Scientist: The target is 4-oxalocrotonate tautomerase: MPLVHVSLRAGKPEAYRQAIFDSLYRAMHETFEVPEDDQFMTATEHDAANFRYGASYLGVARSDDLVFIQITANNTRTVKQKKLLFRRIAELLSESAGIRPEDVFVSLVEVAKENWSLGNGLAQYA

The starting nanobody, numbered sequentially, is: QVQLVESGGGLVQVGGSLRLSCVVSGSVEDLFLLGWYRQAPGKRREMVADIHKSGRTYYAGSVKGRFTISRDNAKKTSYLQMNNVKPEDTGVYYCRLLELGDYWGQGTQVTVSS

Modelled complex:
Amino acid sequence: MPLVHVSLRAGKPEAYRQAIFDSLYRAMHETFEVPEDDQFMTATEHDAANFRYGASYLGVARSDDLVFIQITANNTRTVKQKKLLFRRIAELLSESAGIRPEDVFVSLVEVAKENWSLGNGLAQYA
Amino acid sequence: QVQLVESGGGLVQVGGSLRLSCVVSGSVEDLFLLGWYRQAPGKRREMVADIHKSGRTYYAGSVKGRFTISRDNAKKTSYLQMNNVKPEDTGVYYCRLLELGDYWGQGTQVTVSS
């Protein structure tokens, strides 16, 4: 059960955001074994005044095409699965949307299963 | 060390079929993701097909319905069955193994002639 939030600069067509979602789903399917109907994603577009990034932090040259990706997921995945997830996200976004790997920024937030309520006020995994 | 060796490349007529094989040798844990990529002259290398250790497959749109990827874990081998080939399928075909390491074969030439 991943929850995904994507933050990016405004000015891209809807098909660009849909390609991002499809690539993120595929990466999570391959590496985290996420089922097909387990897709929960949002995107927020920002104007320039509300979008800030480190242009060269840790030696990575970023551009205004930077995409922030936050994935909240169960704390049940291995370091190998996480490393493969990060690689596949960057590869698939490059292939599908032309996003440079330097512009793919991923934060993975892990939660215990009891910290989800997927509807009806129930903790379905607890 | 881990080595990937492709075979089965060659000349094939438009509309014909060809089967590529990739044998993985050396010590690997689980053959996590096996893939086939291709590079035509003057173009970038592109993904053709992937097969996950679970058997799940993915194909580039340009080959979907014509090519089939499969794996034989006992033989540590992946296969690419290429059917109804087109001139645009001409190129060097590379197999790939992705797990913690990222391993590539040396490539096998496929040439589609009319």
């Amino acid at each position: 059960m991943p929850l995904v939030h994507v933050s990016l600069r405004a000015g891209k067509p809807e098909a660009y955001r849909q390609a991002i979602f499809d690539s993120l789903y595929r990466a999570m399917h391959e590496t985290f074994e996420v089922p097909e109907d387990d897709q929960f994603m949002t995107a927020t577009e920002h104007d320039a005044a509300n979008f800030r990034y480190g242009a060269s932090y840790l030696g990575v040259a970023r551009s205004d095409d930077l995409v922030f990706i936050q994935i909240t997921a169960n704390n049940t995945r291995t370091v190998k699965q996480k490393k493969l997830l990060f690689r596949r996200i960057a590869e698939l976004l490059s292939e599908s949307a032309g996003i440079r790997p330097e512009d793919v920024f991923v934060s993975l937030v892990e939660v215990a299963k009891e910290n989800w309520s997927l509807g009806n006020g129930l903790a379905q995994y607890a | 060390q881990v080595q990937l060796v492709e075979s089965g490349g060659g000349l094939v007529q438009v509309g014909g079929s060809l089967r590529l094989s990739c044998v993985v040798s050396g010590s690997v844990e689980d053959l996590f993701l096996l893939g086939w990529y291709r590079q035509a002259p003057g173009k970038r290398r592109e993904m053709v097909a992937d097969i996950h250790k679970s058997g799940r497959t993915y194909y580039a749109g340009s080959v979907k319905g014509r090519f089939t990827i499969s794996r034989d874990n006992a033989k540590k081998t992946s296969y690419l069955q290429m059917n109804n080939v087109k001139p645009e399928d001409t190129g060097v075909y590379y197999c790939r193994l992705l797990e913690l390491g990222d391993y590539w074969g040396q490539g096998t030439q496929v040439t589609v002639s009319s």

Colleague: All structures and outcomes here are computed predictions, not measurements.

Scientist: What does L33Q do in the binder's CDR1?

Colleague: It scores above the start and becomes the current lead. The start has no reliable pose, whereas Q33 rests against target E30 and hydrogen-bonds to its backbone. That bond, impossible for a leucine side chain, may help settle the binder.

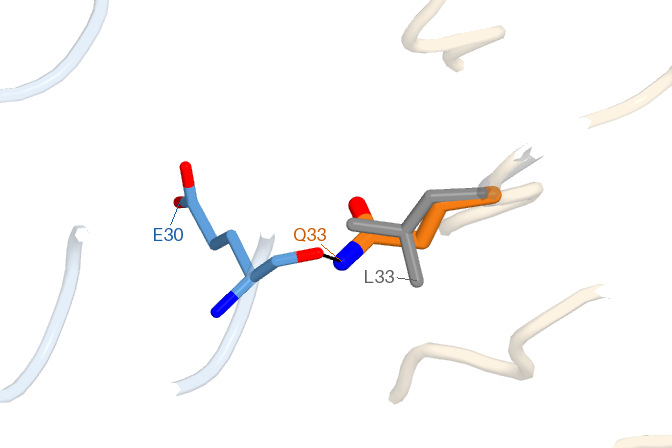
L33Q beside target E30, with the old binder overlaid on the new pose: old side chain gray, new orange, target blue. Only one of the repeated predictions is pictured each time, with dashes for its possible hydrogen bonds; the discussion ignores those that don't recur across predictions.

Scientist: And D50Y/S54L, in CDR2?

Colleague: That mutant scores far below the current lead and has no dependable pose. Binder D50 and S54 hydrogen-bond to target H29 and E33, respectively. Bulkier, less polar replacements may disrupt both bonds, though either edit could be responsible.

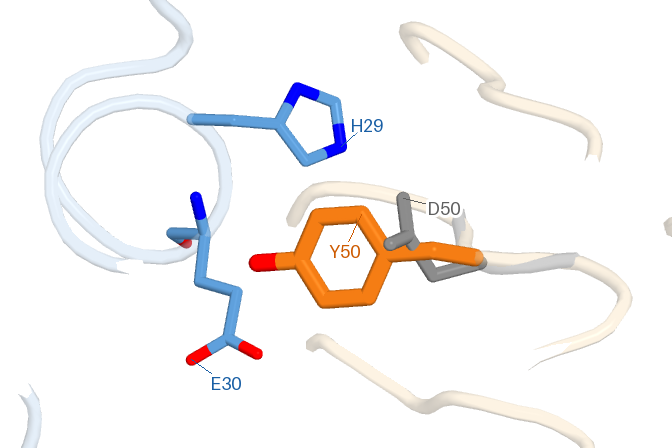
D50Y near target H29 and E30, overlaid on the earlier pose.

Scientist: What about E99L/G101W in CDR3?

Colleague: A large predicted loss, with the pose again uncertain. Binder E99 forms a salt bridge with target K80, which leucine cannot keep, and a backbone hydrogen bond to R87. Binder G101 only grazes R87, and tryptophan might crowd the loop there.

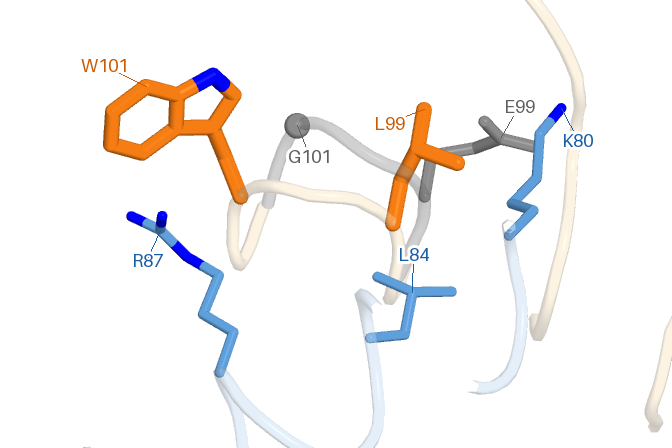
E99L/G101W with target K80, L84 and R87.

Scientist: How does R56K/L98P fare?

Colleague: The calculation strongly disfavors it and finds no convincing pose. Binder R56 pairs with target E33, and lysine keeps that positive charge. Binder L98 nestles against target L84 and R88, so a shorter, backbone-constraining proline is my suspect, although neither edit appears alone.

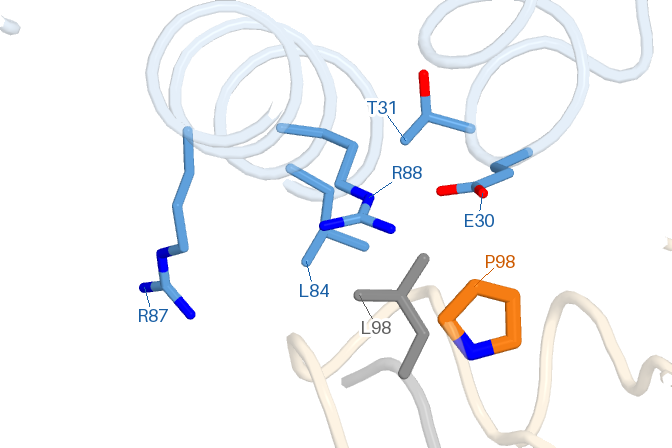
L98P near target L84, R87 and R88.

Scientist: And H52I/R96H?

Colleague: It underperforms badly in silico, with no settled pose. Binder H52 lies against target E30 and E33, and binder R96 makes a salt bridge with E30. Losing both a polar ring and a positive charge plausibly suits this acidic patch poorly.

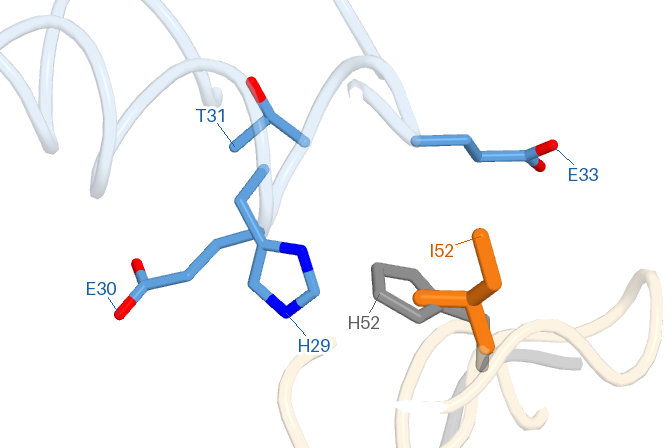
H52I near target H29, E30 and E33.

Scientist: What about F32L alone?

Colleague: It is predicted to bind far worse, and the pose becomes unreliable. Binder F32 lays its ring against target T31, Q81 and L84. Leucine's smaller surface may be insufficient in this particular lead.

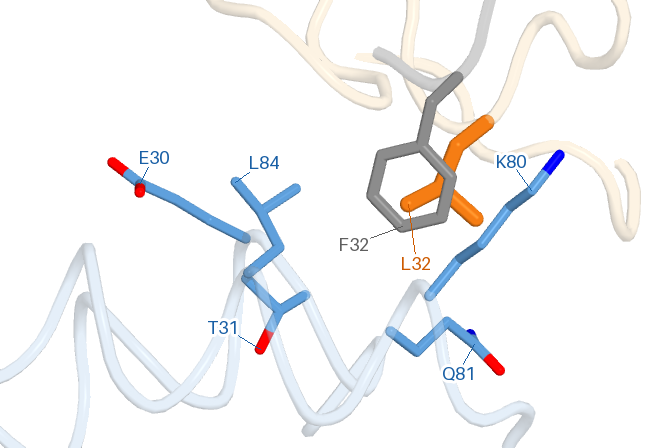
F32L among target T31, Q81 and L84.

Scientist: How about S54L/R96K?

Colleague: Another large predicted loss, without a trustworthy pose. Leucine removes the hydroxyl that binder S54 offers target E33. Lysine retains binder R96's charge but may reach target E30 less well. The two effects cannot be separated.

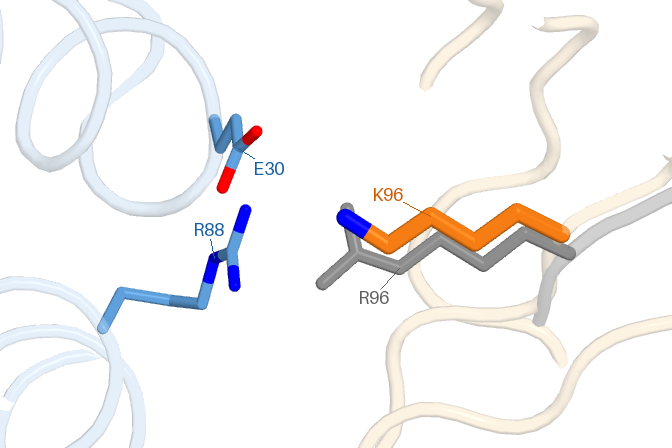
R96K with target E30 and R88.

Scientist: What happens with H52N/G101P?

Colleague: It scores far above the current lead and replaces it. Where histidine leans on target E30 and E33, binder N52 hydrogen-bonds to the backbone of H29 and touches H29 and E33. Binder P101, like glycine, only brushes target R87, but might stiffen CDR3. Binder R56 and Y58 gain contact with target P35 and Y25, while binder D30 and R96 lose their salt bridges and Q33 its hydrogen bond. The interface shifts, and neither edit can take sole credit.

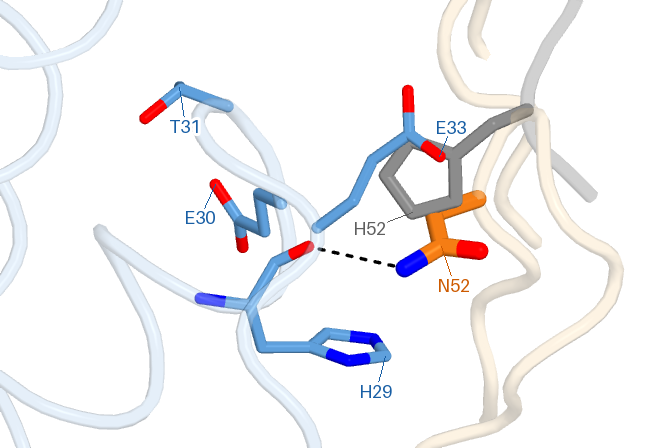
H52N with target H29, E30 and E33.

Scientist: And D30Q/Q33L, which restores the original leucine?

Colleague: The calculation favors it, making it the current lead. Binder position 30 makes no lasting contact either way, and L33 sits against target E30 as Q33 does. With glutamine's hydrogen bond already gone, leucine may cost nothing, but the contacts don't explain the gain.

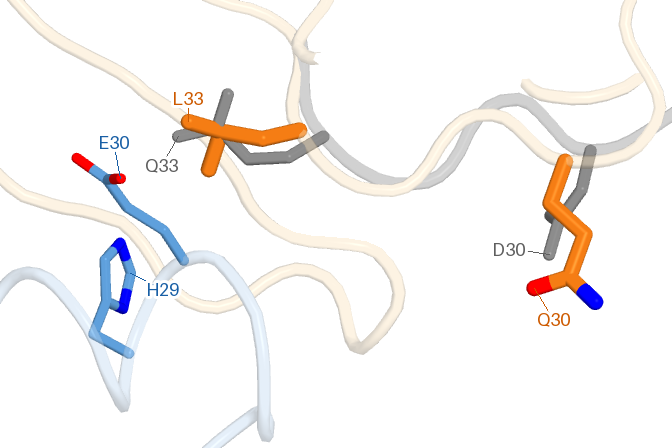
D30Q/Q33L near target H29 and E30.

Scientist: What does R96N/D102Q do?

Colleague: It scores far lower. Asparagine takes binder R96's positive charge away from target R87 and R88, which should ease repulsion. However, binder D102's salt bridge with R87 gives way to glutamine's faint contact with target R88 and E91. That may be the greater cost, and CDR2 also loses contacts with target E33.

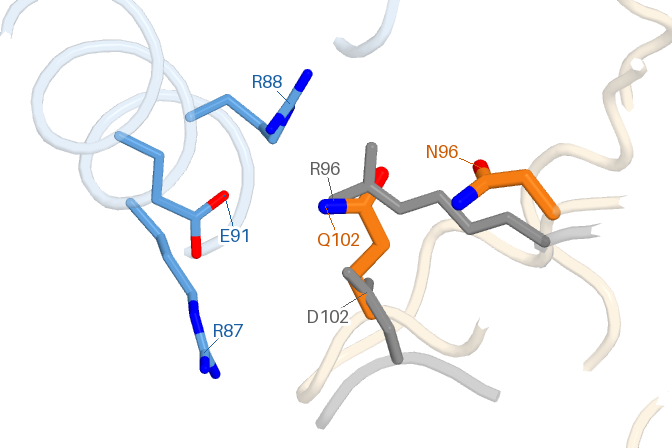
R96N/D102Q with target R87, R88 and E91.

Scientist: And F32L/S54R?

Colleague: The prediction is essentially unchanged, so the current lead stays. Binder L32 only skims the target, where phenylalanine presses on K80 and Q81. Binder R54 touches target E33 without serine's hydrogen bonds, while binder K53 gains a salt bridge to it. That could compensate, or this lead may depend less on the ring.

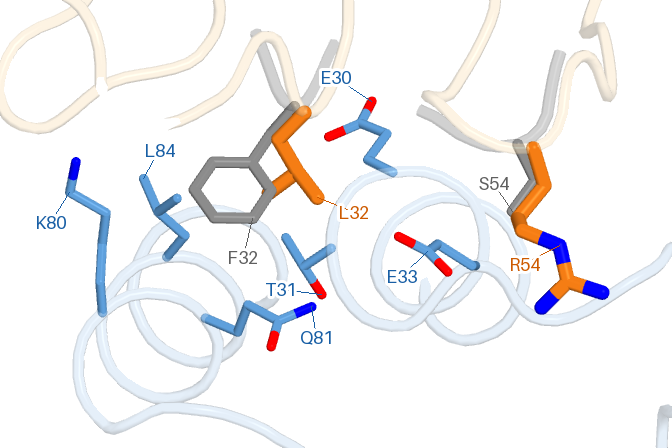
F32L/S54R with target E33, K80, Q81 and L84.

Scientist: What about Y58G, in CDR2?

Colleague: It underperforms in silico. Binder Y58 covers target Y25, R26 and H29, whereas glycine scarcely reaches H29. New salt bridges from binder D50 and R96 apparently cannot replace that broad aromatic contact.

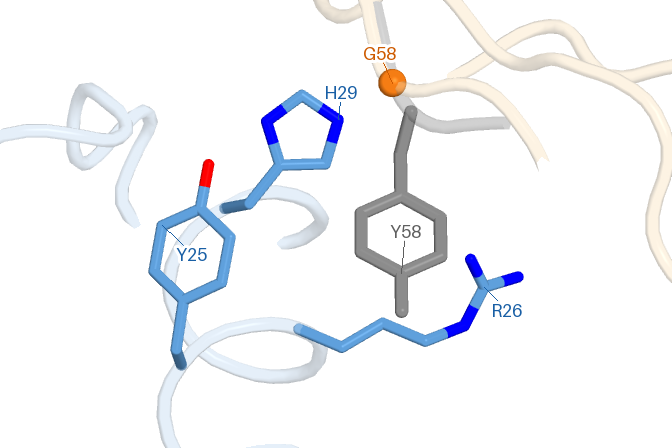
Y58G beside target Y25, R26 and H29.

Scientist: How does L33R fare?

Colleague: It is strongly disfavored. Binder R33 keeps leucine's contact with target E30 and adds hydrogen bonds to the backbone of H29 and E30. Yet binder N52 loses its backbone bond and packing with H29, and binder S54 its backbone bond to target E33. The long side chain may displace better interactions.

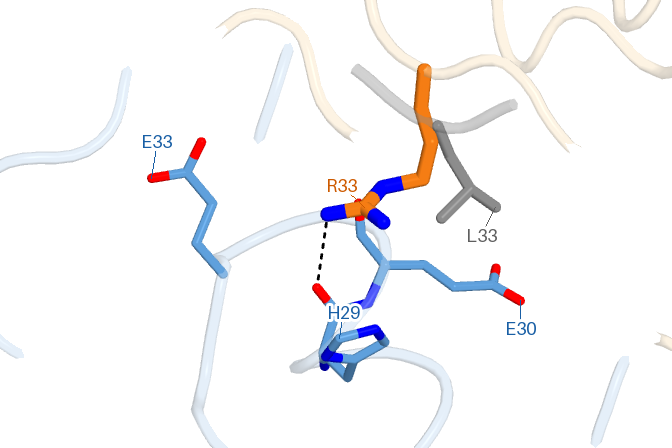
L33R with target H29, E30 and E33.

Scientist: And P101F?

Colleague: It is predicted to bind much worse. Either binder residue makes only glancing contact with target R87, but neighboring L100 comes away from target K83 and L84, and binder S54 loses a bond to target E33. Proline may matter by shaping the loop.

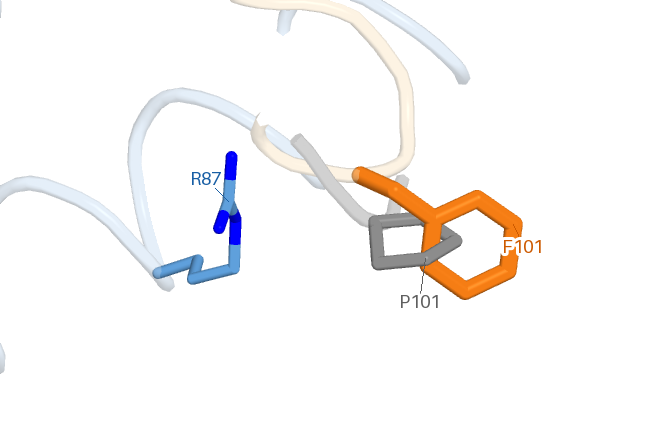
P101F beside target R87.

Scientist: What about L98F?

Colleague: The mutant scores far below the current lead. Binder F98 adds target R87 to leucine's partners, L84 and R88, and binder D50 gains salt bridges. But binder D50 and N52 both lose hydrogen bonds to target H29, suggesting that the larger ring shifts CDR2 out of place.

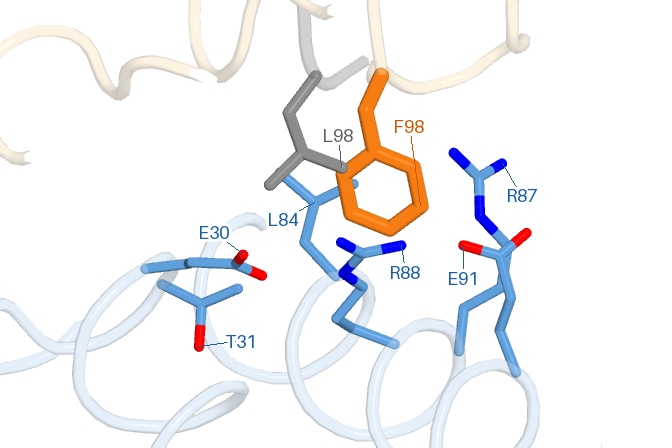
L98F among target L84, R87 and R88.

Scientist: How about F32Y/N52T?

Colleague: It roughly ties in silico and is not carried forward. Binder Y32 keeps phenylalanine's contacts with target K80 and Q81 and adds L84. Binder T52 still touches target H29 but hydrogen-bonds to E33 instead. Keeping one residue aromatic and the other small and polar seems tolerated.

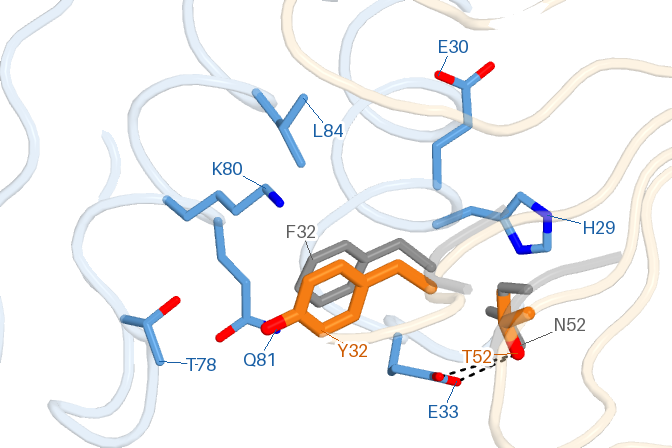
F32Y/N52T with target H29, E33, K80, Q81 and L84.

Scientist: And S54R/D102E?

Colleague: That brings a large predicted loss. Binder R54 trades serine's hydrogen bonds for a salt bridge with target E33. The longer binder E102 pairs with target R88 instead of R87 and approaches the like-charged E91, while binder N52 loses contacts with target H29. Since S54R appears in an earlier tie, I suspect D102E, without proof.

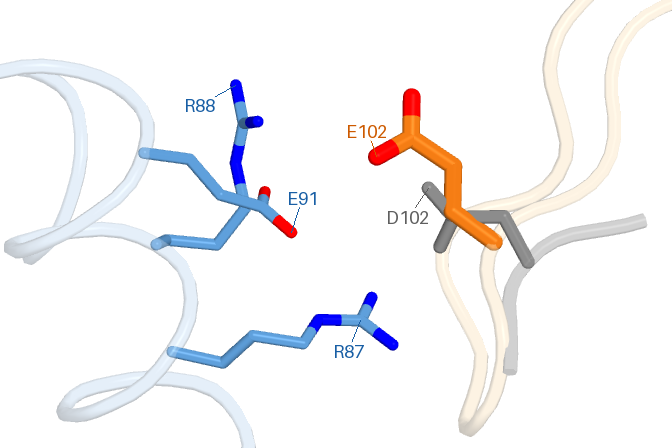
D102E with target R87, R88 and E91.

Scientist: Which design comes out best overall?

Colleague: The current lead, with net edits D30Q/H52N/G101P, scores far above the start and has a confidently modelled interface: QVQLVESGGGLVQVGGSLRLSCVVSGSVEQLFLLGWYRQAPGKRREMVADINKSGRTYYAGSVKGRFTISRDNAKKTSYLQMNNVKPEDTGVYYCRLLELPDYWGQGTQVTVSS

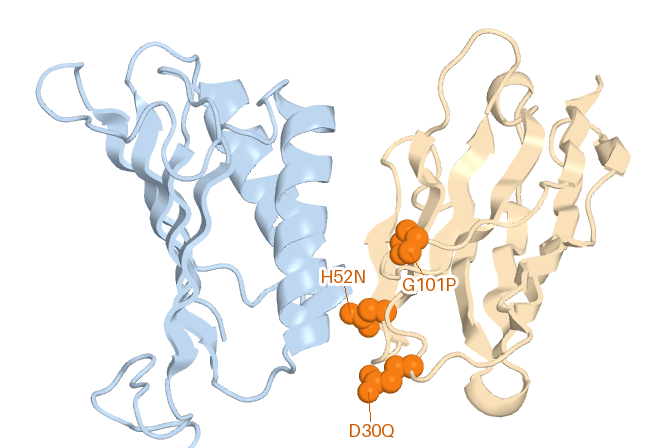
The final complex, with the target pale blue, the binder pale orange and changed side chains as orange spheres.

Scientist: So what does this target want from a binder?

Colleague: The predictions favor engaging two helical patches together. Around target H29 and the loop residue E33, they favor compact hydrogen-bonding residues, as in binder D50, N52 and S54, with aromatic Y58 covering target Y25, R26 and H29. Beside target E30, the best design uses binder L33.

Along target K80 to R88, they favor leucines at binder 98 and 100 against L84, acidic E99 and D102 opposite target K80 and R87, and proline at binder 101. An aromatic at binder 32 is the safer choice, though leucine is tolerated in one combination. Several of these preferences rest on paired edits or contacts alone.

The calculations argue against arginine at binder 33, phenylalanine at 98 or 101, and glycine at 58. Extra contacts or salt bridges do not ensure a predicted gain, especially when the binder's hold on target H29 loosens.